# Reshaping a minibinder's interface with a hexosyltransferase

Target, a hexosyltransferase from Clupeocephala, possibly a single domain: MVTSAPANQRARQAIRDTWGGEVGMRGLRVMTFFMVGVTSDPGLGKVLIEEARERGDLIQGRFLDTYSNLTLKTLSMLSWTRRFCPQAHFMAKVDDDVLFNPSTLLHFLNRSRNPYEQEDLYLGRVHLHVAPDRNPDSKHYLPSGAYPLSVFPDYCSGTAYVLSRSALLKISLAASASPLSTPLPPEDVFVGLCARTAGVLPSHCSLFSGGPGVPYGRCCYQAMVSIHHISPKEMLRYWTEVHTSPPCSWLRLRASLGMCKVKAMLSSALRL

Starting binder, 77 residues: MTFHERLRAQGITDPKDQLFLAILKDIDDPDELRRKIAQLEPHLTEEQREFAEMYLTLSEAAKASPEMKELHKEFFQ

Co-folded model of the target and the binder:
């Protein structure tokens, strides 16, 4: 499931032409759908209807497509997957500016000893001890009246995360029991709150990119599950380079992965 | 499971790569690691040299960052 906005047709098309075009790997079926809300722009609404008719991979939720309704978009994904994909073992929530590697994810999941469907999985880049943003000028502003605690529960970053079927059902139930009074926490924090209520613990995976950008390296991007802040042009270029070149050797793959993550950390640390 | 058996399970079957990784995995001190890499350098392949440079950089970063320290601990897994 991909989080998108009505105007982001170029981003959706870049995904269709890259990782969203992959339909199955190692006997597992992969299906990519886009979730959007309704738009108040009639011209954009017509373009969106034409896209939906031509592509057949677009799901429109009954909510106005705004940043403040991003939580409703995610809840619509959970509801849709529960109702119409009961056979799905996993749901990945992915932003439309993310280069996602389904084959790397499936390889990571197959190394697990336990059957995926029989265990709760809430997988991504876990944020620990994050404080609410109390600045009224921030797009992530959350007043103390709406969330009085000084620390959020542990949660997976909203750029991309993976839910097993059991975790999806439990999180959906917790969300249905929660009052949706505004202002809501950020989308990813809200999912994390529902997961905590349901007794589903987040699992960290360093192959999901985090706060600082990961510099492009072909072998590094081959090794990662999720890289965020990728433009449509970059996504087409990077995906092509990774998939038309010979696979990186294990040593080169690990060397590139280690180096690109250290560079990302050092870039962040050098900002004064 | 032995370190050698774990490397084979990861698809690392070349004995020279296995020995190279075995030598480096037990060195936690960046200064000791740097000296060891200098000793090995005449015999390193280009890929082994790239890995050694990365692993030294990660070992130094692990002193300053809990995230890099965790990555350093898990790097051979």
């Amino acid at each position: 499931m991909v989080t998108s906005a009505p105007a982001n047709q170029r981003a959706r098309q870049a995904i269709r032409d890259t990782w969203g075009g992959e339909v199955g790997m190692r006997g597992l079926r992969v299906m990519t759908f886009f979730m959007v809300g309704v738009t108040s722009d009639p011209g954009l609404g017509k373009v969106l209807i034409e896209e939906a008719r031509e592509r057949g991979d677009l799901i429109q939720g009954r909510f106005l497509d705004t940043y403040s309704n991003l939580t409703l978009k995610t809840l619509s994904m959970l509801s849709w997957t529960r109702r119409f994909c009961p056979q799905a073992h996993f749901m990945a929530k992915v932003d439309d500016d993310v280069l996602f590697n389904p084959s790397t994810l499936l390889h990571f999941l197959n190394r697990s000893r336990n059957p995926y469907e029989q265990e709760d999985l809430y997988l991504g880049r876990v944020h620990l001890h994050v404080a609410p943003d109390r600045n009224p000028d921030s797009k992530h502003y959350l007043p103390s009246g709406a969330y009085p605690l000084s620390v959020f529960p542990d949660y997976c970053s909203g750029t991309a995360y993976v839910l097993s079927r059991s975790a999806l059902l439990k999180i959906s139930l917790a969300a249905s029991a929660s009052p949706l009074s505004t202002p809501l926490p950020p989308e990813d924090v809200f999912v994390g709150l529902c997961a905590r209520t349901a007794g589903v613990l987040p699992s960290h995976c360093s192959l999901f990119s985090g706060g600082p950008g990961v510099p492009y390296g072909r072998c590094c991007y081959q090794a990662m599950v999720s890289i965020h802040h990728i433009s449509p042009k970059e996504m087409l270029r990077y995906w092509t380079e990774v998939h038309t070149s010979p696979p990186c050797s294990w040593l080169r793959l690990r060397a590139s992965l280690g180096m690109c993550k250290v560079k990302a950390m050092l870039s962040s640390a050098l900002r004064l | 499971m032995t370190f050698h058996e774990r490397l084979r399970a990861q698809g690392i079957t070349d004995p020279k790569d296995q020995l190279f990784l075995a030598i480096l995995k037990d060195i936690d001190d960046p200064d000791e690691l740097r000296r060891k890499i200098a000793q090995l350098e005449p015999h390193l392949t280009e890929e082994q040299r790239e890995f050694a440079e990365m692993y030294l950089t990660l070992s130094e970063a692990a002193k300053a960052s809990p995230e890099m320290k965790e990555l350093h601990k898990e790097f051979f897994q």

The site centred on a target helix running from Trp250 past Met265, with loops around Arg125 and Ser206 nearby. The binder laid Phe51, Met54 and Leu58 of its helix 4 along that helix, joined by Met68, Leu71 and Phe75 of helix 5. All structures and changes in binding described here were computed, not measured. Each trial was compared with the parent, the best design up to that point.

## The aromatic contacts and the loop-facing edge

In trial 1, Phe51His + Glu67Phe + Phe75Ile made predicted binding far worse. Both parent phenylalanines had rested against target Arg254, while Glu67 formed a salt bridge with target Arg125. The variant could not be placed reliably. Losing broad aromatic surfaces and a charge pair plausibly hurt, but no single substitution could be blamed.

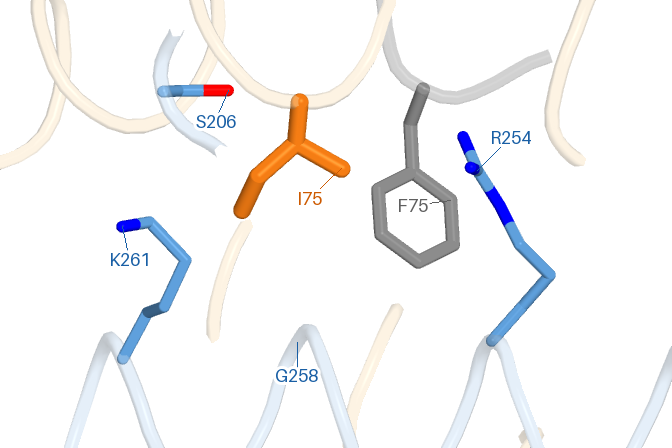
Phe75Ile, overlaid on the parent's pose near target Arg254, Gly258 and Lys261, with the old side chain gray, the new one orange and target residues blue. The close-ups each come from a single predicted structure, whose polar contacts are dashed; the text goes by what most predictions agree on, which may be fewer bonds.

When Ile12Val + Ser65Asn + Glu70Arg was made in trial 2, the binder was predicted to bind far better. Loop positions 12 and 65 kept their respective target partners, Trp250 and Met265. On helix 5, Glu70 had lacked a lasting contact, whereas Arg70 lay against target His204 and hydrogen-bonded to it and to the Val126 backbone. Binder Leu7 also reached target Trp250, and binder Glu74 bonded to the target's Ser206 backbone. Arginine's reach and hydrogen-bond donors may have suited these loops, though its effect was not isolated. All three substitutions were carried forward.

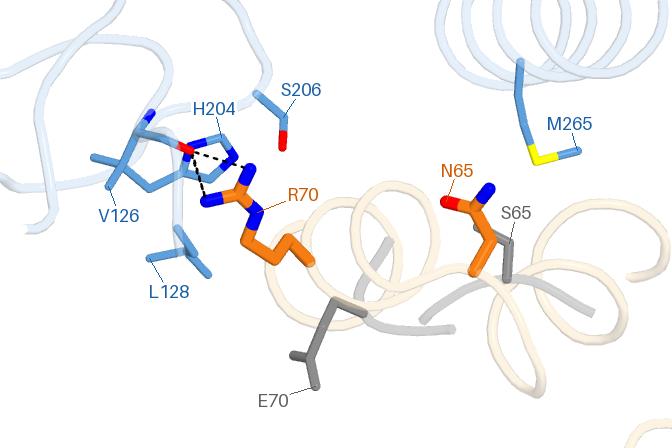
Glu70Arg + Ser65Asn with target Val126, His204 and Met265.

Carrying Phe51His + Arg70Glu + Phe75Leu in trial 3, the binder was expected to bind far worse than the parent. No dependable pose emerged. The substitutions removed the arginine that reached the target loops and both phenyl rings beside target Arg254, probably weakening two regions at once.

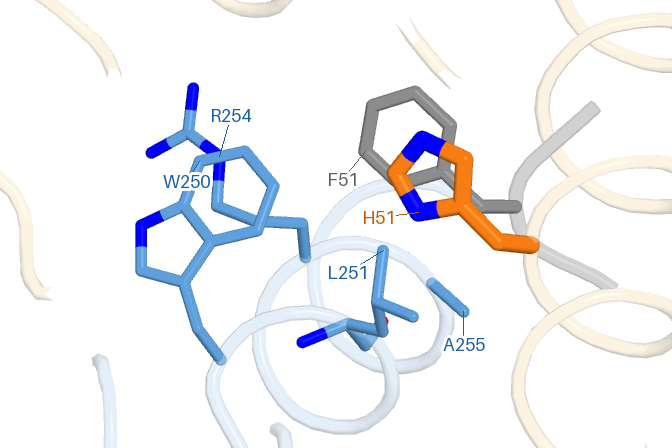
Phe51His among target Trp250, Leu251, Arg254 and Ala255.

In trial 4, Glu67Trp made modelled binding worse. This helix 5 residue traded its salt bridge with target Arg125 for packing against Met265 and Ala269, and binder Arg70 lost its bond to the target's Val126 backbone. Extra hydrophobic contact apparently did not repay the lost polar links.

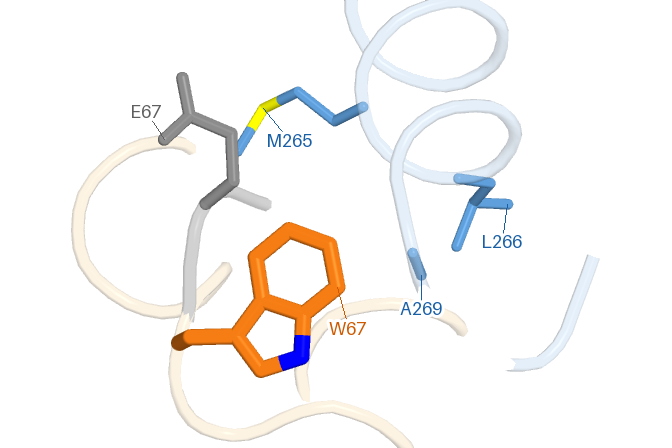
Glu67Trp near target Met265, Leu266 and Ala269, with the parent overlaid on the new pose.

When trial 5 introduced Lys16Met + Phe51Asn + Arg70Glu, predicted binding fell sharply. Lys16, on helix 2, had had no lasting partner on the target, but Phe51 had covered target Leu251, Arg254 and Ala255. A small polar amide seemed a poor replacement there, and the Arg70 side chain was gone too. Without a trustworthy pose, this remained an inference.

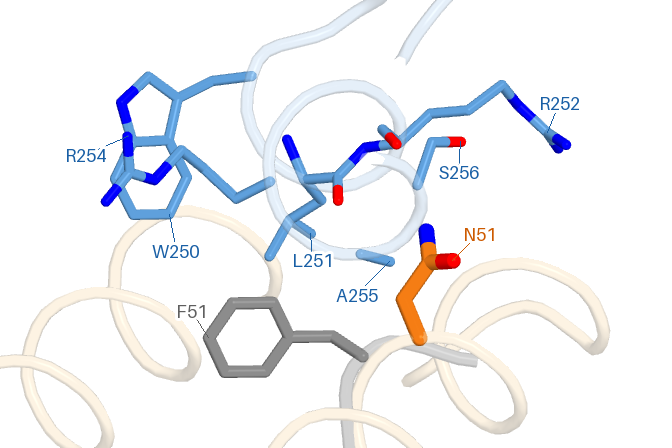
Phe51Asn, overlaid on the parent's pose beside target Leu251, Arg254 and Ala255.

## Along the target helix, from Ala255 to Met265

With Gln10Tyr + Met54Arg + Leu71Gln in trial 6, the binder was computed to bind far worse than the parent. Gln10 on helix 1 had hydrogen-bonded to target Trp250, Met54 had lain over target Ala255, Gly258 and Met259, and Leu71 had touched target Ser206 and Lys261. The variant's placement was uncertain. Putting a charge against the nonpolar patch opposite position 54 was one plausible cost.

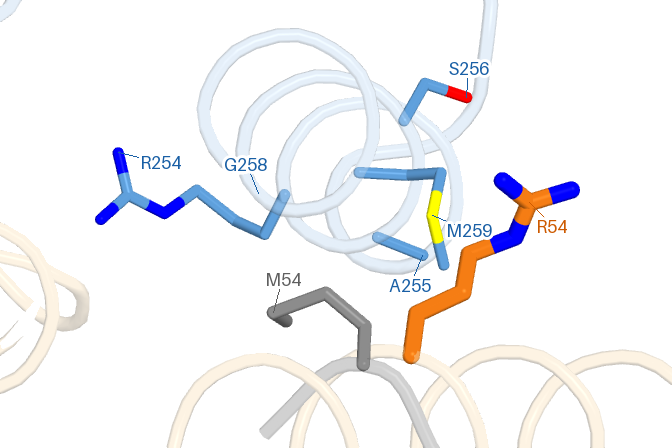
Met54Arg facing target Ala255, Gly258 and Met259.

In trial 7, Glu50Ala + Met68Leu + His72Arg improved predicted binding. On helix 4, position 50 gave up a salt bridge with target Arg252 and only grazed Ala255. On helix 5, Leu68 kept methionine's contacts with target Lys261, Val262 and Met265, while position 72 had no stable partner before or after. Elsewhere, binder Phe51, Leu58 and Glu67 gained packing against target Trp250, Val262 and Met265, respectively. The helices may have seated more closely, although no substitution could be credited alone. This variant became the parent.

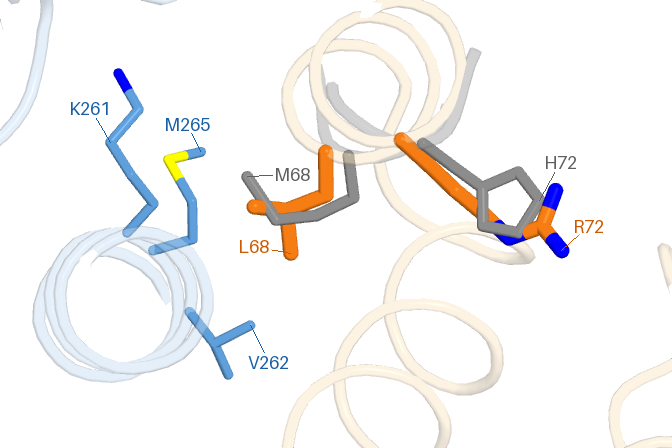
Met68Leu + His72Arg with target Lys261, Val262 and Met265.

When Asn65Val was made in trial 8, the binder was predicted to bind about equally well. Both side chains touched target Met265, suggesting that this loop contact did not need an amide. The parent kept Asn65.

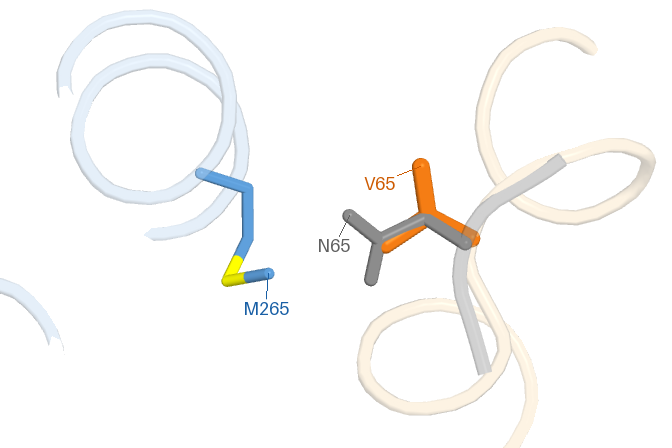
Asn65Val beside target Met265.

Carrying Met54Leu in trial 9, the binder had far weaker predicted binding than the parent. No convincing pose was found. Leucine is also hydrophobic, but it is branched, and may not have fitted where the flexible methionine lay across target Ala255, Gly258 and Met259.

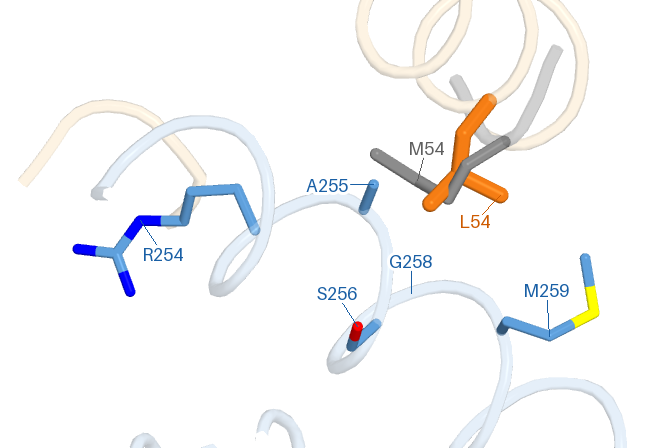
Met54Leu opposite target Ala255, Gly258 and Met259.

In trial 10, Asn65Phe left modelled binding about the same. The ring extended the contact from target Met265 to Leu266 and Ala269, and binder Ala61 met target Val262. The added contacts brought no evident benefit, and the substitution was not kept.

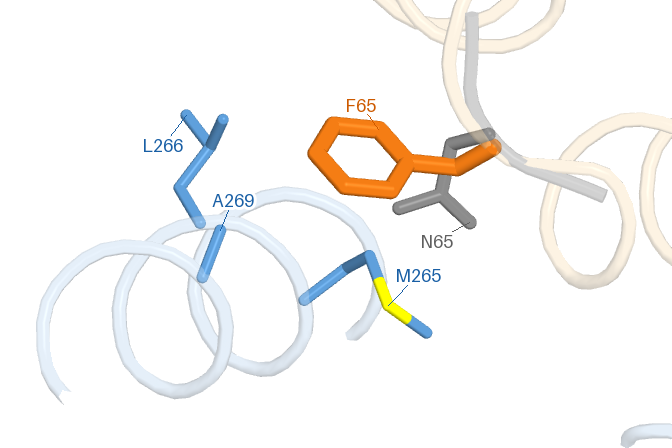
Asn65Phe with target Met265, Leu266 and Ala269.

Once Phe51Asn + Leu68Met + Arg70Glu was made in trial 11, the binder was expected to bind far worse. Asn51 hydrogen-bonded to the target's Leu251 backbone but lost the ring's packing against Trp250 and Arg254. Met68 kept target Met265 but exchanged Lys261 and Val262 for Leu266, and Glu70 retained none of arginine's loop contacts. Binder Leu7 and Gln10 also released target Trp250, so the interface appeared to loosen at both ends.

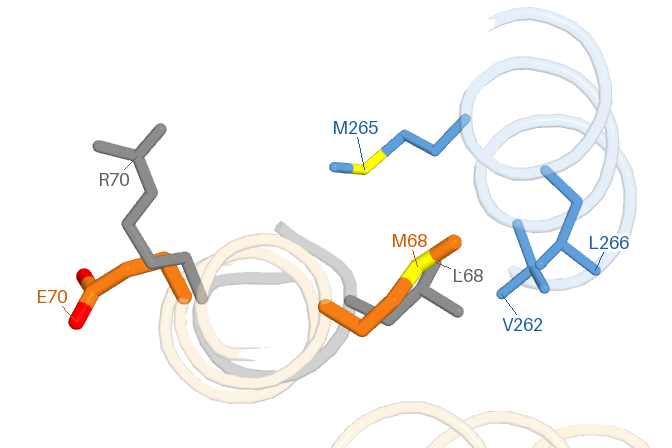
Leu68Met + Arg70Glu with target Val262, Met265 and Leu266, the parent overlaid on the new pose.

Bearing Leu68Phe in trial 12, the binder was predicted to bind far worse than the parent. The ring kept target Val262 and Met265 but touched Leu266 instead of Lys261. Although binder Phe75 gained target Leu257, binder Gln10, Phe51 and Asn65 lost their respective packing against target Arg111, Trp250 and Met265. Such distant losses suggested that the bulkier residue shifted the whole binder.

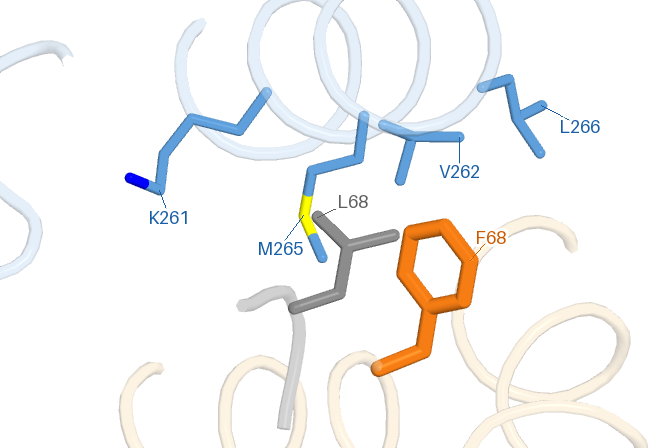
Leu68Phe near target Lys261, Val262, Met265 and Leu266.

## The polar patch around Ser206

In trial 13, Glu67Asp + Glu74Ser + Gln77Asp made little difference to computed binding. Asp67 kept the salt bridge to target Arg125, added one to Lys261, and hydrogen-bonded to His204 and Ser206. The terminal Asp77 bonded through its backbone to target Arg111. However, Ser74 lost glutamate's bonds to target His204 and Ser206, and binder Arg70 lost its bonds to target Val126 and His204. Gains and losses seemed to cancel, and the parent stayed.

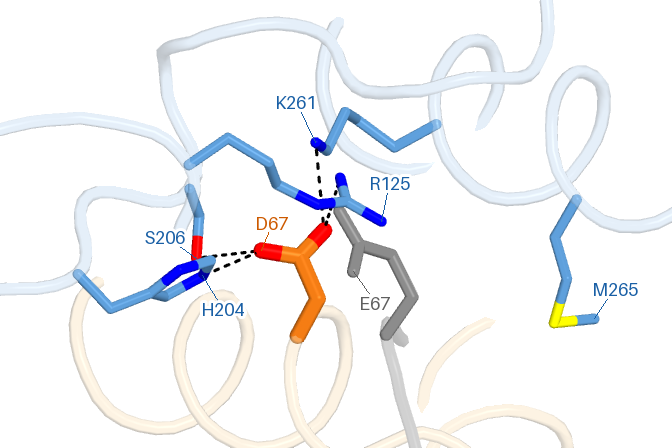
Glu67Asp among target Arg125, His204, Ser206 and Lys261.

## The surface around Gly258 and Met259

When Met54Phe was made in trial 14, predicted binding became far worse. The variant had no reliable pose. Target Ala255 and Gly258 let a neighbouring helix approach closely, probably leaving too little room for a rigid ring.

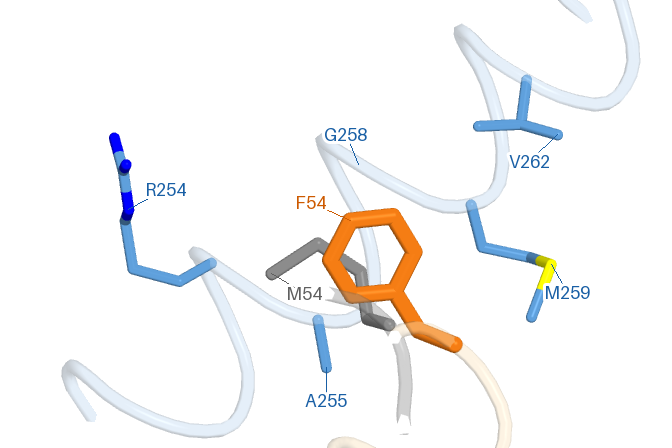
Met54Phe near target Ala255, Gly258, Met259 and Val262.

Carrying Met54Ala in trial 15, the binder was predicted to bind better than the parent. Alanine still touched target Ala255 and Met259, though no longer Gly258. Binder Thr57 and Ala61 gained target Val262, and Leu71 reached target Leu257, while binder Glu74 lost its bond to target His204 and binder Phe76 left target Trp250. A small side chain apparently let the helices settle together, consistent with the poor results for leucine and phenylalanine. Ala54 was carried forward.

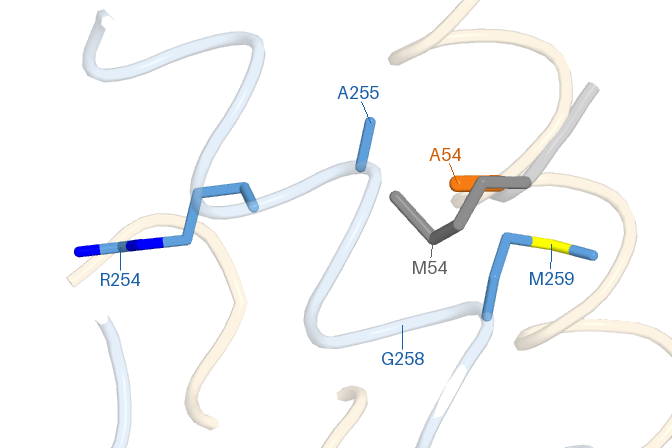
Met54Ala facing target Ala255, Gly258 and Met259.

In trial 16, Thr57Leu left expected binding essentially unchanged. Either side chain on helix 4 touched target Met259 and Val262, so the larger residue found no new partner. Thr57 stayed.

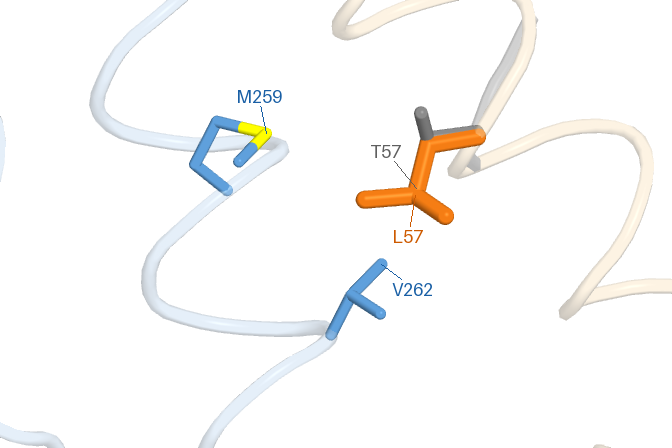
Thr57Leu beside target Met259 and Val262.

## The whole interface

The best design came from trial 15 and was predicted to bind far better than the start. It carried Ile12Val + Glu50Ala + Met54Ala + Ser65Asn + Met68Leu + Glu70Arg + His72Arg.

Final binder: MTFHERLRAQGVTDPKDQLFLAILKDIDDPDELRRKIAQLEPHLTEEQRAFAEAYLTLSEAAKANPELKRLRKEFFQ

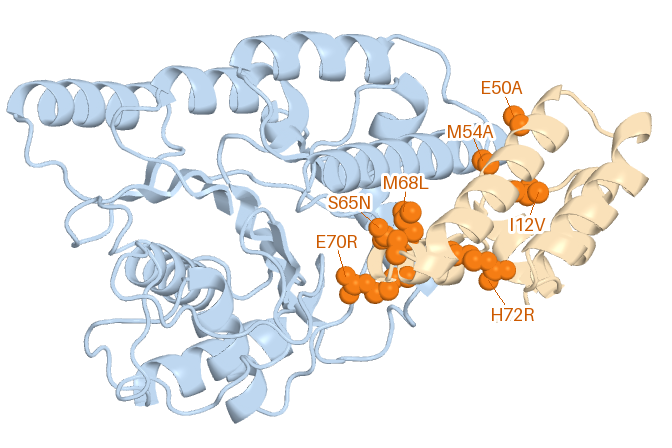
The final complex, with the target pale blue, the binder pale orange and side chains that differ from the start as orange spheres.

The predictions favored a closely fitting hydrophobic face along the target helix. The clearest preferences were for small alanine at binder position 54 and for leucine over phenylalanine at 68. Phe51 and Phe75, beside target Arg254, appeared worth preserving, although they were only replaced alongside other residues. Binder Leu7, Val12 and Leu21 supplied nonpolar cover for target Trp250.

Toward the target loops, the predictions favored polar partners: an acidic residue at binder position 67 for target Arg125, and a hydrogen-bond network around target His204 and Ser206, supplied by binder Arg70 and Glu74 or, about equally well, by the arrangement containing Asp67. Binder positions 57 and 65 tolerated more hydrophobic residues without benefit. The changes to avoid, on these predictions, were bulky branched or aromatic side chains at 54, a ring at 68, tryptophan at 67, and combinations that made position 51 polar.